# Reading an antibody interface with a DUF1059 protein

The target is a DUF1059 domain-containing protein from Nitrososphaerota: MKYNIQKNITKSKLIKLKCSDYGFECGFSVEGDTEAVIEEFGAHTENEHGIDYSKEALMQFILRKTS

The starting antibody Fv (chains H: and L:, each numbered sequentially; target residues have no prefix): VH: QVQLVQSGAEVKKPGASVKVSCKASGYTSDADDAHWVRQAPGQGLEWMGRIRIKYGKIKYAPRLQDRVTMTRDTSTSTVYMELSSLRSEDTAVYYCARENLYGITYWGQGTTVTVSS VL: DVVMTQSPLSLPVTLGQPASISCKSSQSLFPIEGGSSLNWFQQRPGQSPRRLIYWASTRDSGVPDRFSGSGSGTDFTLKISRVEAEDVGVYYCMQGVFSPKTFGQGTRLEIK

The two are predicted to dock like this:
């Protein structure tokens, strides 16, 4: 019996945020777990774009990716 | 049930420094951001900066960054704000506020700092 | 810095009547990224500030439904459908998008 186990494997806890998805002309992206993405994406947008997203806002971005 | 308790009122001379503490009780989480906001008498609110408690990463308001220092002590659930080279315009009520990952916020009672010659 | 401009600065209102406060930002707050990270705070006499609204239109926990927020981009509004005596205080908008975070000047709401 054959079935697609590899097609059913989800990326467990890895989230990718792309800076271009949020209106920036910027090629930055980060992939990792929730904590890493919050810290790295938040630091990047603040340092490079002057955007100081709250942790709650970053968490909402992540939740939209995992829904 | 979460309460932020700030240190007591301070009277300072120009040129001195002040350090205000803000202790969380009934709650411990290093995922929070802590913010400091001040309000001069009869005036509006001014954001001074925030500290991300887990790794101690800080963003200061540019107007104050040469004079303000924010620190935290995770073992006591306490954050600190120190303002140096005080001037009369630094007379204000200083508030701490904590914000968790889900947007819930708590405010301290405020600390009055008076700078008088 | 992003300048937040509130109007009116003084708002006398008859008890039970509606109130409306405008807040305008000097640049767009990127509304699509989270419904504009614009906040409204209430400060009652002698008290610490309290957040009423975040993301322009989402009420914080425990905030009565007579408070509503709207707007996007640069123009935002706080409305109180029927003012009650406990609503006396100063209301601030704050943009939480750009560093440094900045508040409007405040609107003092009084019962006339």

All structures and binding effects here are computed estimates that only experiments could confirm.

## 1. H:A31D and H:K57R

H:A31 makes a backbone hydrogen bond to K55, and H:K57 grazes E39. Do H:A31D and H:K57R improve binding?

Yes, predicted binding improves, and this mutant becomes the baseline. H:D31 keeps the backbone bond. H:R57 rests against A43 and forms salt bridges with E39 and E46, while H:K59 loses its bridge to E46. Arginine's broad charged group probably suits this acidic helix, though the edits are not separated.

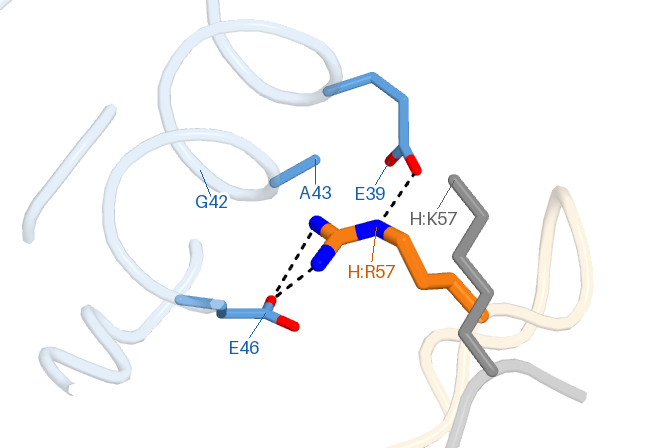
H:K57R near E39, A43 and E46, with the old side chain gray, the new one orange and target residues blue. Only one of the repeated predictions is pictured each time, with dashes for its possible hydrogen bonds; a bond that most other predictions lack is treated as absent in the text.

## 2. H:D33N and L:Y54I

H:D33 lies against K55, and framework residue L:Y54 brushes E56. Following H:D33N and L:Y54I, how does the mutant compare with the baseline?

It is predicted to bind far worse and is dropped. No reliable bound structure emerges, so contacts cannot explain why. Removing a negative charge beside K55 may matter, as may losing a framework aromatic.

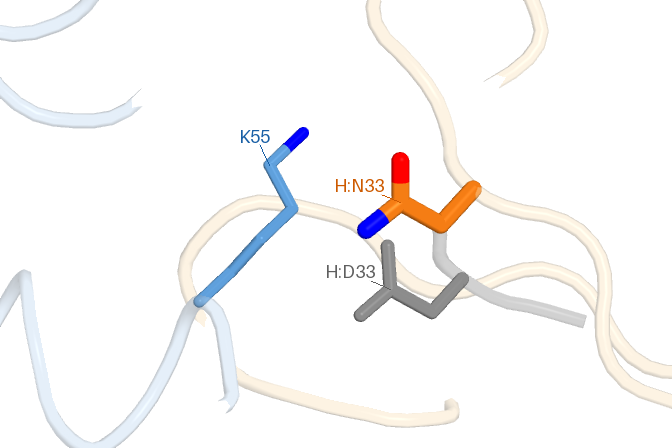
H:D33N beside target K55.

## 3. H:R52M and L:W55R

H:R52 bridges to E46, hydrogen-bonds to the Y53 backbone and touches K55. L:W55 hydrogen-bonds to E56 and covers E56, A57 and Q60. Do H:R52M and L:W55R weaken binding?

Yes, predicted binding falls sharply, and the baseline stands. The complex cannot be modelled with confidence. Methionine lacks arginine's polar bonds and arginine lacks tryptophan's broad ring, so either edit could be responsible.

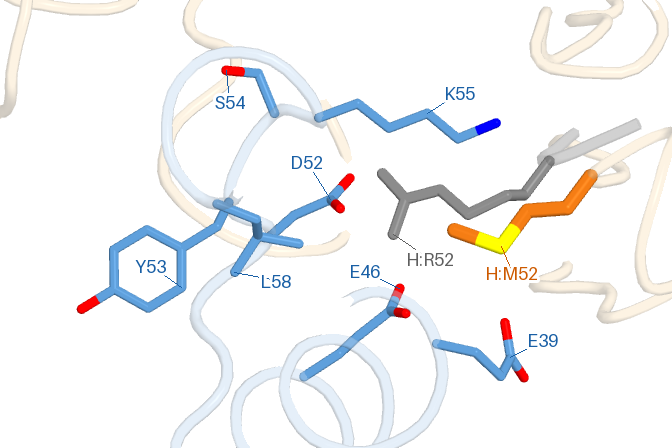
H:R52M among target E46, D52, Y53 and K55.

## 4. L:P31V and L:V97L

L:P31 has no lasting target contact, while L:V97 touches I51 and pairs backbones with D52. Is the binder improved by L:P31V and L:V97L?

It appears so in the prediction, and both edits carry forward. L:V31 reaches F61, and L:L97 adds Y53 to the existing contacts. Together they plausibly bury more hydrophobic surface.

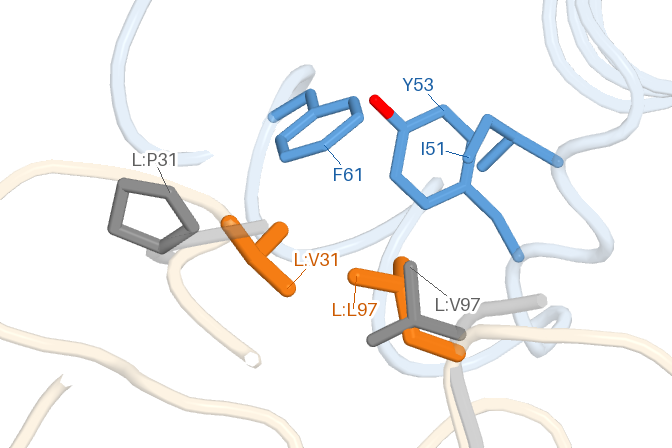
L:V97L and L:P31V with target I51, Y53 and F61.

## 5. H:R52Y and L:E33G

H:R52 engages E46, Y53 and K55, and L:E33 makes a backbone hydrogen bond to R64. Is a mutant with H:R52Y and L:E33G expected to keep, gain or lose binding?

It is expected to lose binding and is set aside. H:Y52 retains Y53 and K55 but trades the E46 salt bridge for a hydrogen bond to D52. L:G33 keeps the backbone bond. H:D33 leaves K55, and H:D31 nears the like-charged E35. Poorer charge matching or glycine's flexibility may explain the loss.

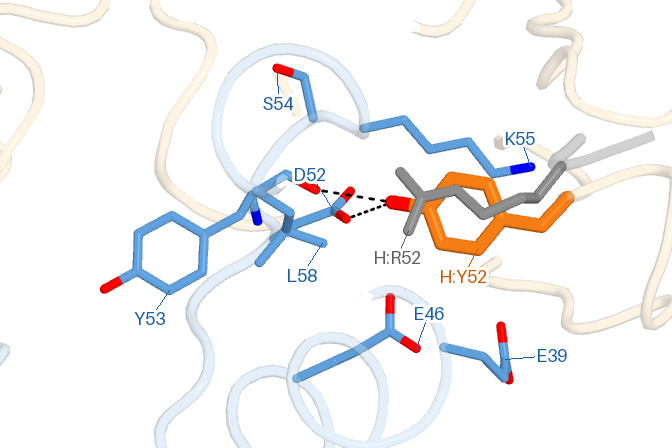
H:R52Y among target E46, D52, Y53 and K55.

## 6. L:G34L and L:F98L

L:G34, in CDR-L1, makes no consistent contact, and L:F98 leans on I51. What do L:G34L and L:F98L do to binding?

They enhance predicted binding and join the baseline. L:L34 settles against A57, Q60, F61 and R64, while L:L98 stays on I51. The gain probably comes from leucine covering a helix face that glycine cannot reach.

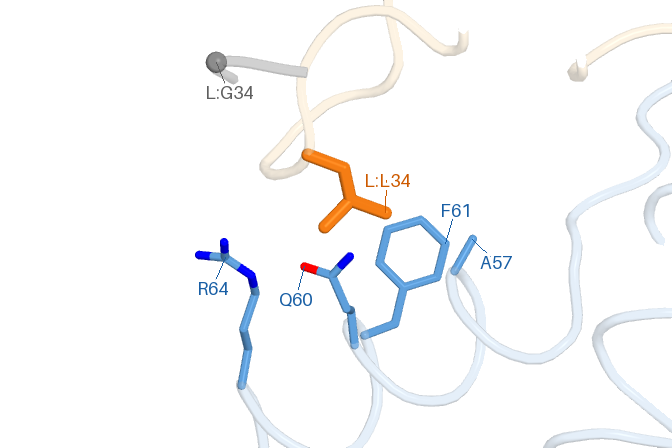
L:G34L with target A57, Q60, F61 and R64, the old binder overlaid on the new pose.

## 7. H:Y102F and L:V31W

H:Y102 skims E56 and M59, and L:V31 now contacts Y53 and F61. Do H:Y102F and L:V31W improve binding?

No, predicted binding worsens, and neither is kept. H:F102 remains peripheral, while L:W31 touches I51 instead of the two aromatics. L:L34 loses R64, although L:E33 gains contacts with Y22, F61 and R64. Tryptophan may be too bulky for valine's niche.

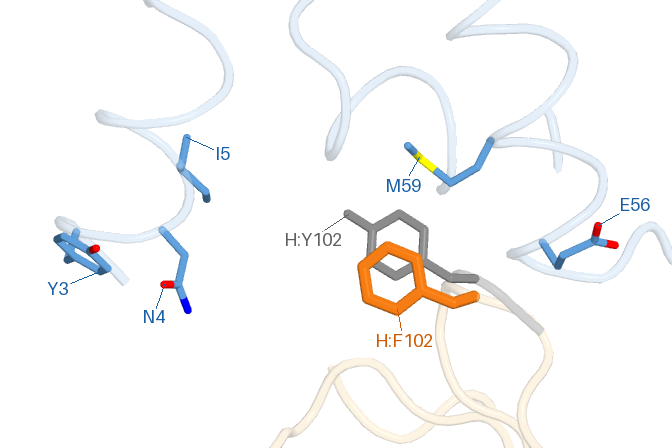
H:Y102F with target Y3, E56 and M59.

## 8. H:R50K and L:L98I

H:R50 forms salt bridges with E46 and D52, and L:L98 sits on I51. Following H:R50K and L:L98I, how does binding compare with the baseline?

It is computed to be worse, so the baseline holds. H:K50 keeps both bridges, but L:I98 only grazes G50 and I51. H:R52 also loses E46, and H:D33 loses K55. Since charge and hydrophobicity are conserved, side-chain shape probably matters at one or both sites.

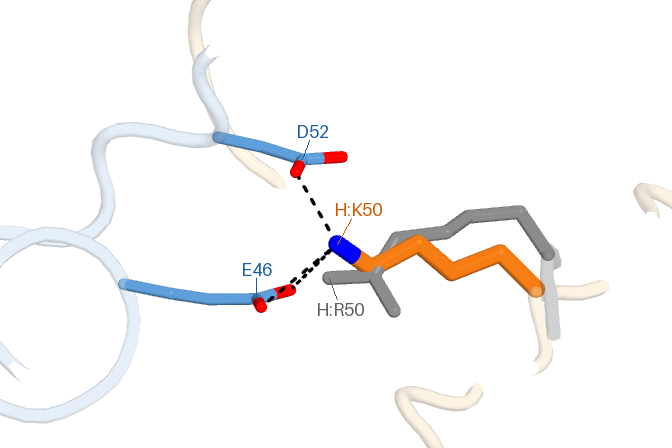
H:R50K beside target E46 and D52.

## 9. H:Y102F and L:I32V

H:Y102 lightly contacts E56 and M59, and L:I32 rests on Y22. Do H:Y102F and L:I32V weaken binding?

No, predicted binding looks unaffected, and the baseline stays. L:V32 still reaches Y22, and H:F102 meets Y3. Tolerance of H:Y102F here points to L:V31W as the likelier problem in mutant 7.

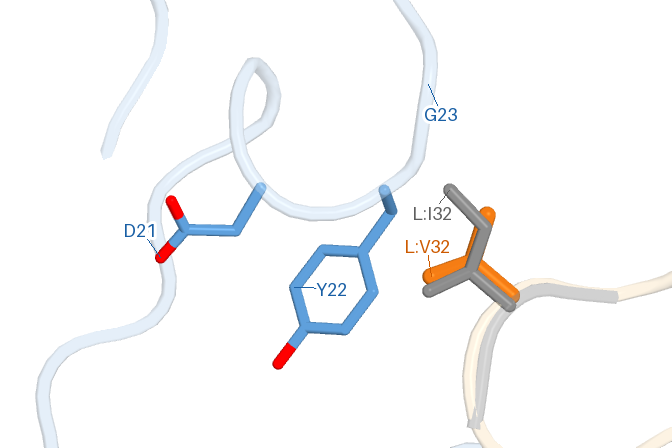
L:I32V near target D21, Y22 and G23.

## 10. H:Y55W and H:Y102N

H:Y55 hydrogen-bonds to E35 and lies across E35 and E39, while H:Y102 brushes E56 and M59. Is the binder improved by H:Y55W and H:Y102N?

It appears not; predicted binding is similar, and neither is adopted. H:W55 retains only E39, and H:N102 scarcely reaches E56. The tyrosine's hydrogen bond to E35 seems dispensable.

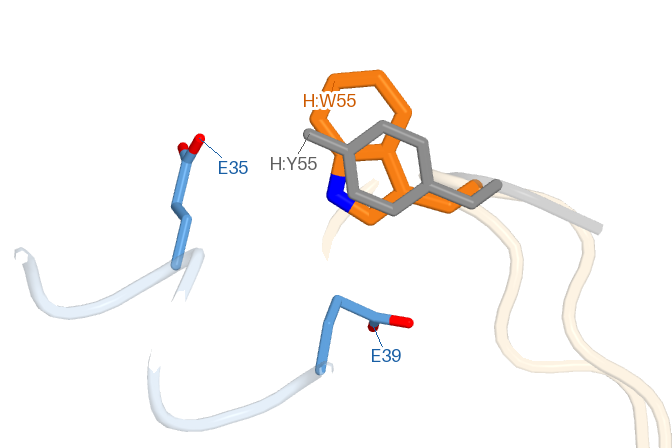
H:Y55W beside target E35 and E39.

## 11. H:K54R and H:I104R

H:K54 lies against E35 in a salt bridge, and H:I104 has no stable target contact. Should H:K54R with H:I104R keep, gain or lose binding?

The mutant is expected to keep it, leaving the baseline in place. H:R54 reproduces lysine's contacts, and H:R104 finds no steady partner. Either positive residue appears to suit E35.

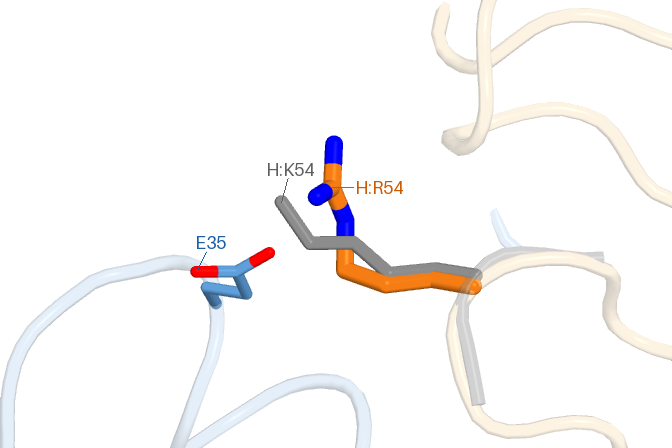
H:K54R beside target E35.

## 12. H:T105N and L:L98F

H:T105 makes no persistent contact, and L:L98 touches I51. What do H:T105N and L:L98F do to binding?

They leave predicted binding about level and are not retained. H:N105 stays unengaged, and L:F98 covers I51. Restoring phenylalanine costs little, which supports L:G34L as the source of the gain in mutant 6.

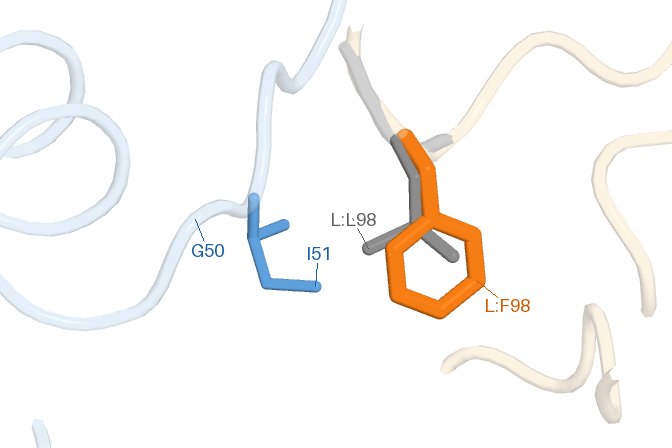
L:L98F near target G50 and I51.

## 13. H:R50Y and H:E99S

H:R50 pairs with E46 and D52, while H:E99 sits near the like-charged E56. Do H:R50Y and H:E99S improve binding?

No, they worsen modelled binding and are discarded. H:Y50 touches and hydrogen-bonds to D52 but forms neither salt bridge, and H:R52 loses E46. H:S99 has no steady contact. Losing arginine probably outweighs both the relieved repulsion and new bridges from H:R57 to D52 and H:K59 to E46.

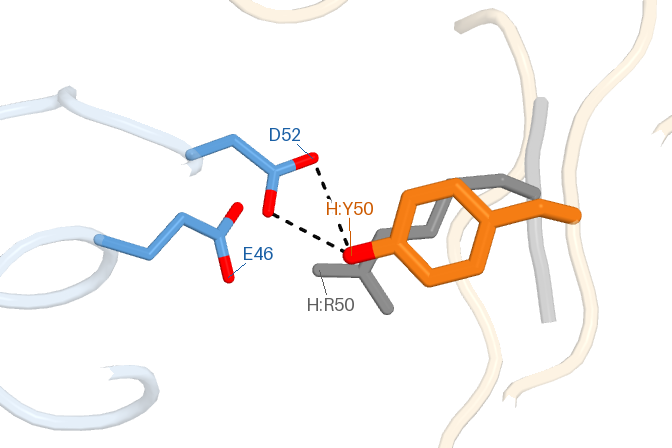
H:R50Y beside target E46 and D52.

## 14. H:N100E and L:L34N

H:N100 grazes E56, and L:L34 covers A57, Q60, F61 and R64. Following H:N100E and L:L34N, how does the mutant compare with the baseline?

It is predicted to bind worse and is dropped. L:N34 offers only a hydrogen bond to R64, and H:E100 has no lasting contact. Lost hydrophobic coverage is the likely cause, despite a new bridge from L:E33 to R64, though an extra acid near E56 could contribute.

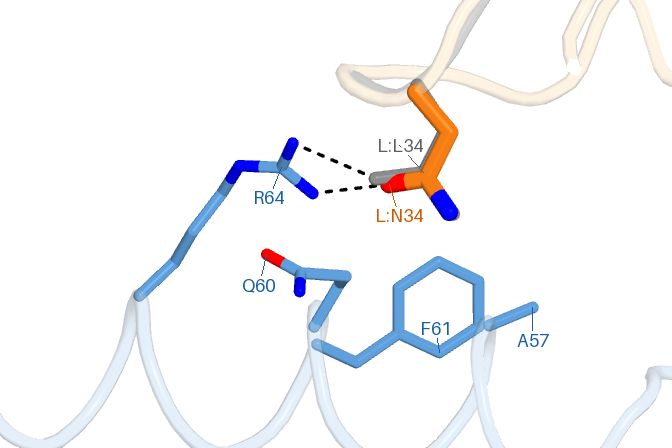
L:L34N with target A57, Q60, F61 and R64.

## 15. L:L98F and L:K101A

L:L98 contacts I51, and L:K101 holds D52 through packing, a salt bridge and a hydrogen bond to its backbone. Do L:L98F and L:K101A weaken binding?

No, computed binding is comparable, and the baseline remains. L:F98 keeps I51, while L:A101 releases D52 and H:R52 loses its E46 bridge. The contacts do not explain this tolerance, though H:R50 may be partner enough for D52.

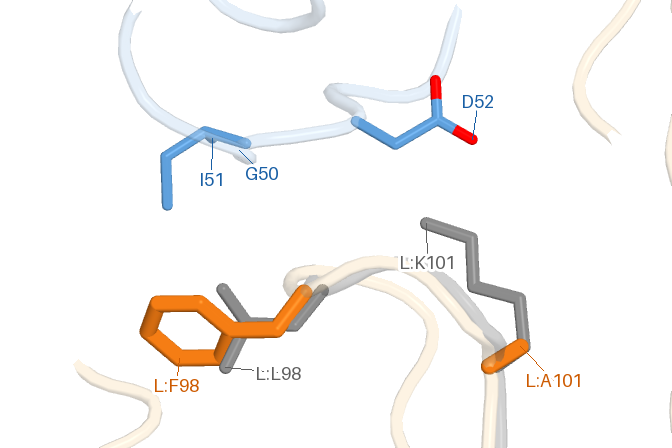
L:L98F and L:K101A with target G50, I51 and D52.

## 16. H:D31S and H:L101K

H:D31 bonds to K55 through its backbone, and H:L101 leans on the same residue. Is the binder improved by H:D31S and H:L101K?

It appears not; predicted binding hardly changes, and neither is kept. H:S31 preserves the backbone bond. H:K101 touches K55 and M59 and bridges to E35, while H:K54 and H:R52 lose their salt bridges. Gains and losses may cancel.

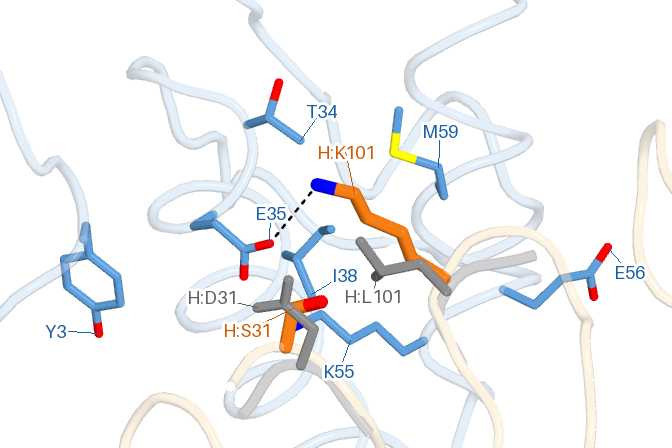
H:L101K and H:D31S near target E35, K55 and M59.

## What the target wants from a binder

The best design is mutant 6, carrying H:A31D, H:K57R, L:P31V, L:G34L, L:V97L and L:F98L. It is predicted to bind far better than the start, with a confidently modelled interface.

Its sequence: VH: QVQLVQSGAEVKKPGASVKVSCKASGYTSDDDDAHWVRQAPGQGLEWMGRIRIKYGRIKYAPRLQDRVTMTRDTSTSTVYMELSSLRSEDTAVYYCARENLYGITYWGQGTTVTVSS VL: DVVMTQSPLSLPVTLGQPASISCKSSQSLFVIELGSSLNWFQQRPGQSPRRLIYWASTRDSGVPDRFSGSGSGTDFTLKISRVEAEDVGVYYCMQGLLSPKTFGQGTRLEIK

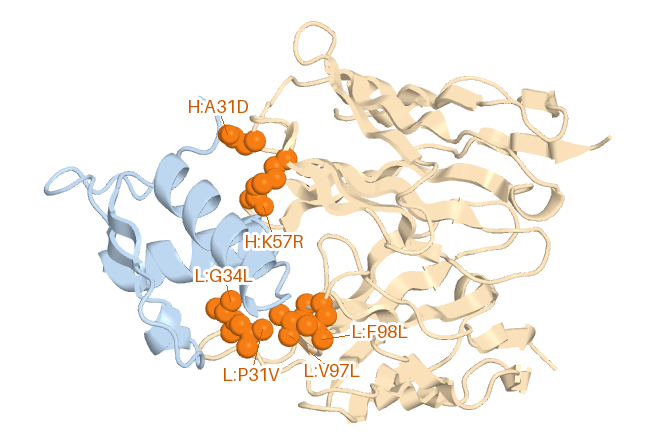
The whole final complex, with the target pale blue, the binder pale orange and side chains that differ from the start as orange spheres.

The predictions favor arginines at H:50, H:52 and H:57, facing the acidic E39, E46 and D52. They also favor medium-sized hydrophobic residues on the light chain: valine at L:31 against Y53 and F61, leucine at L:34 along the helix from A57 to R64, and leucine at L:97 on I51 and Y53. H:D33 and L:W55 look worth preserving, although paired edits leave individual contributions uncertain.

There is more latitude at H:54 (lysine or arginine), H:55 (tyrosine or tryptophan), L:98 (leucine or phenylalanine), H:102 and L:101. The predictions argue against replacing H:R50 or H:R52, crowding L:31 with tryptophan, or giving L:34 a small polar side chain.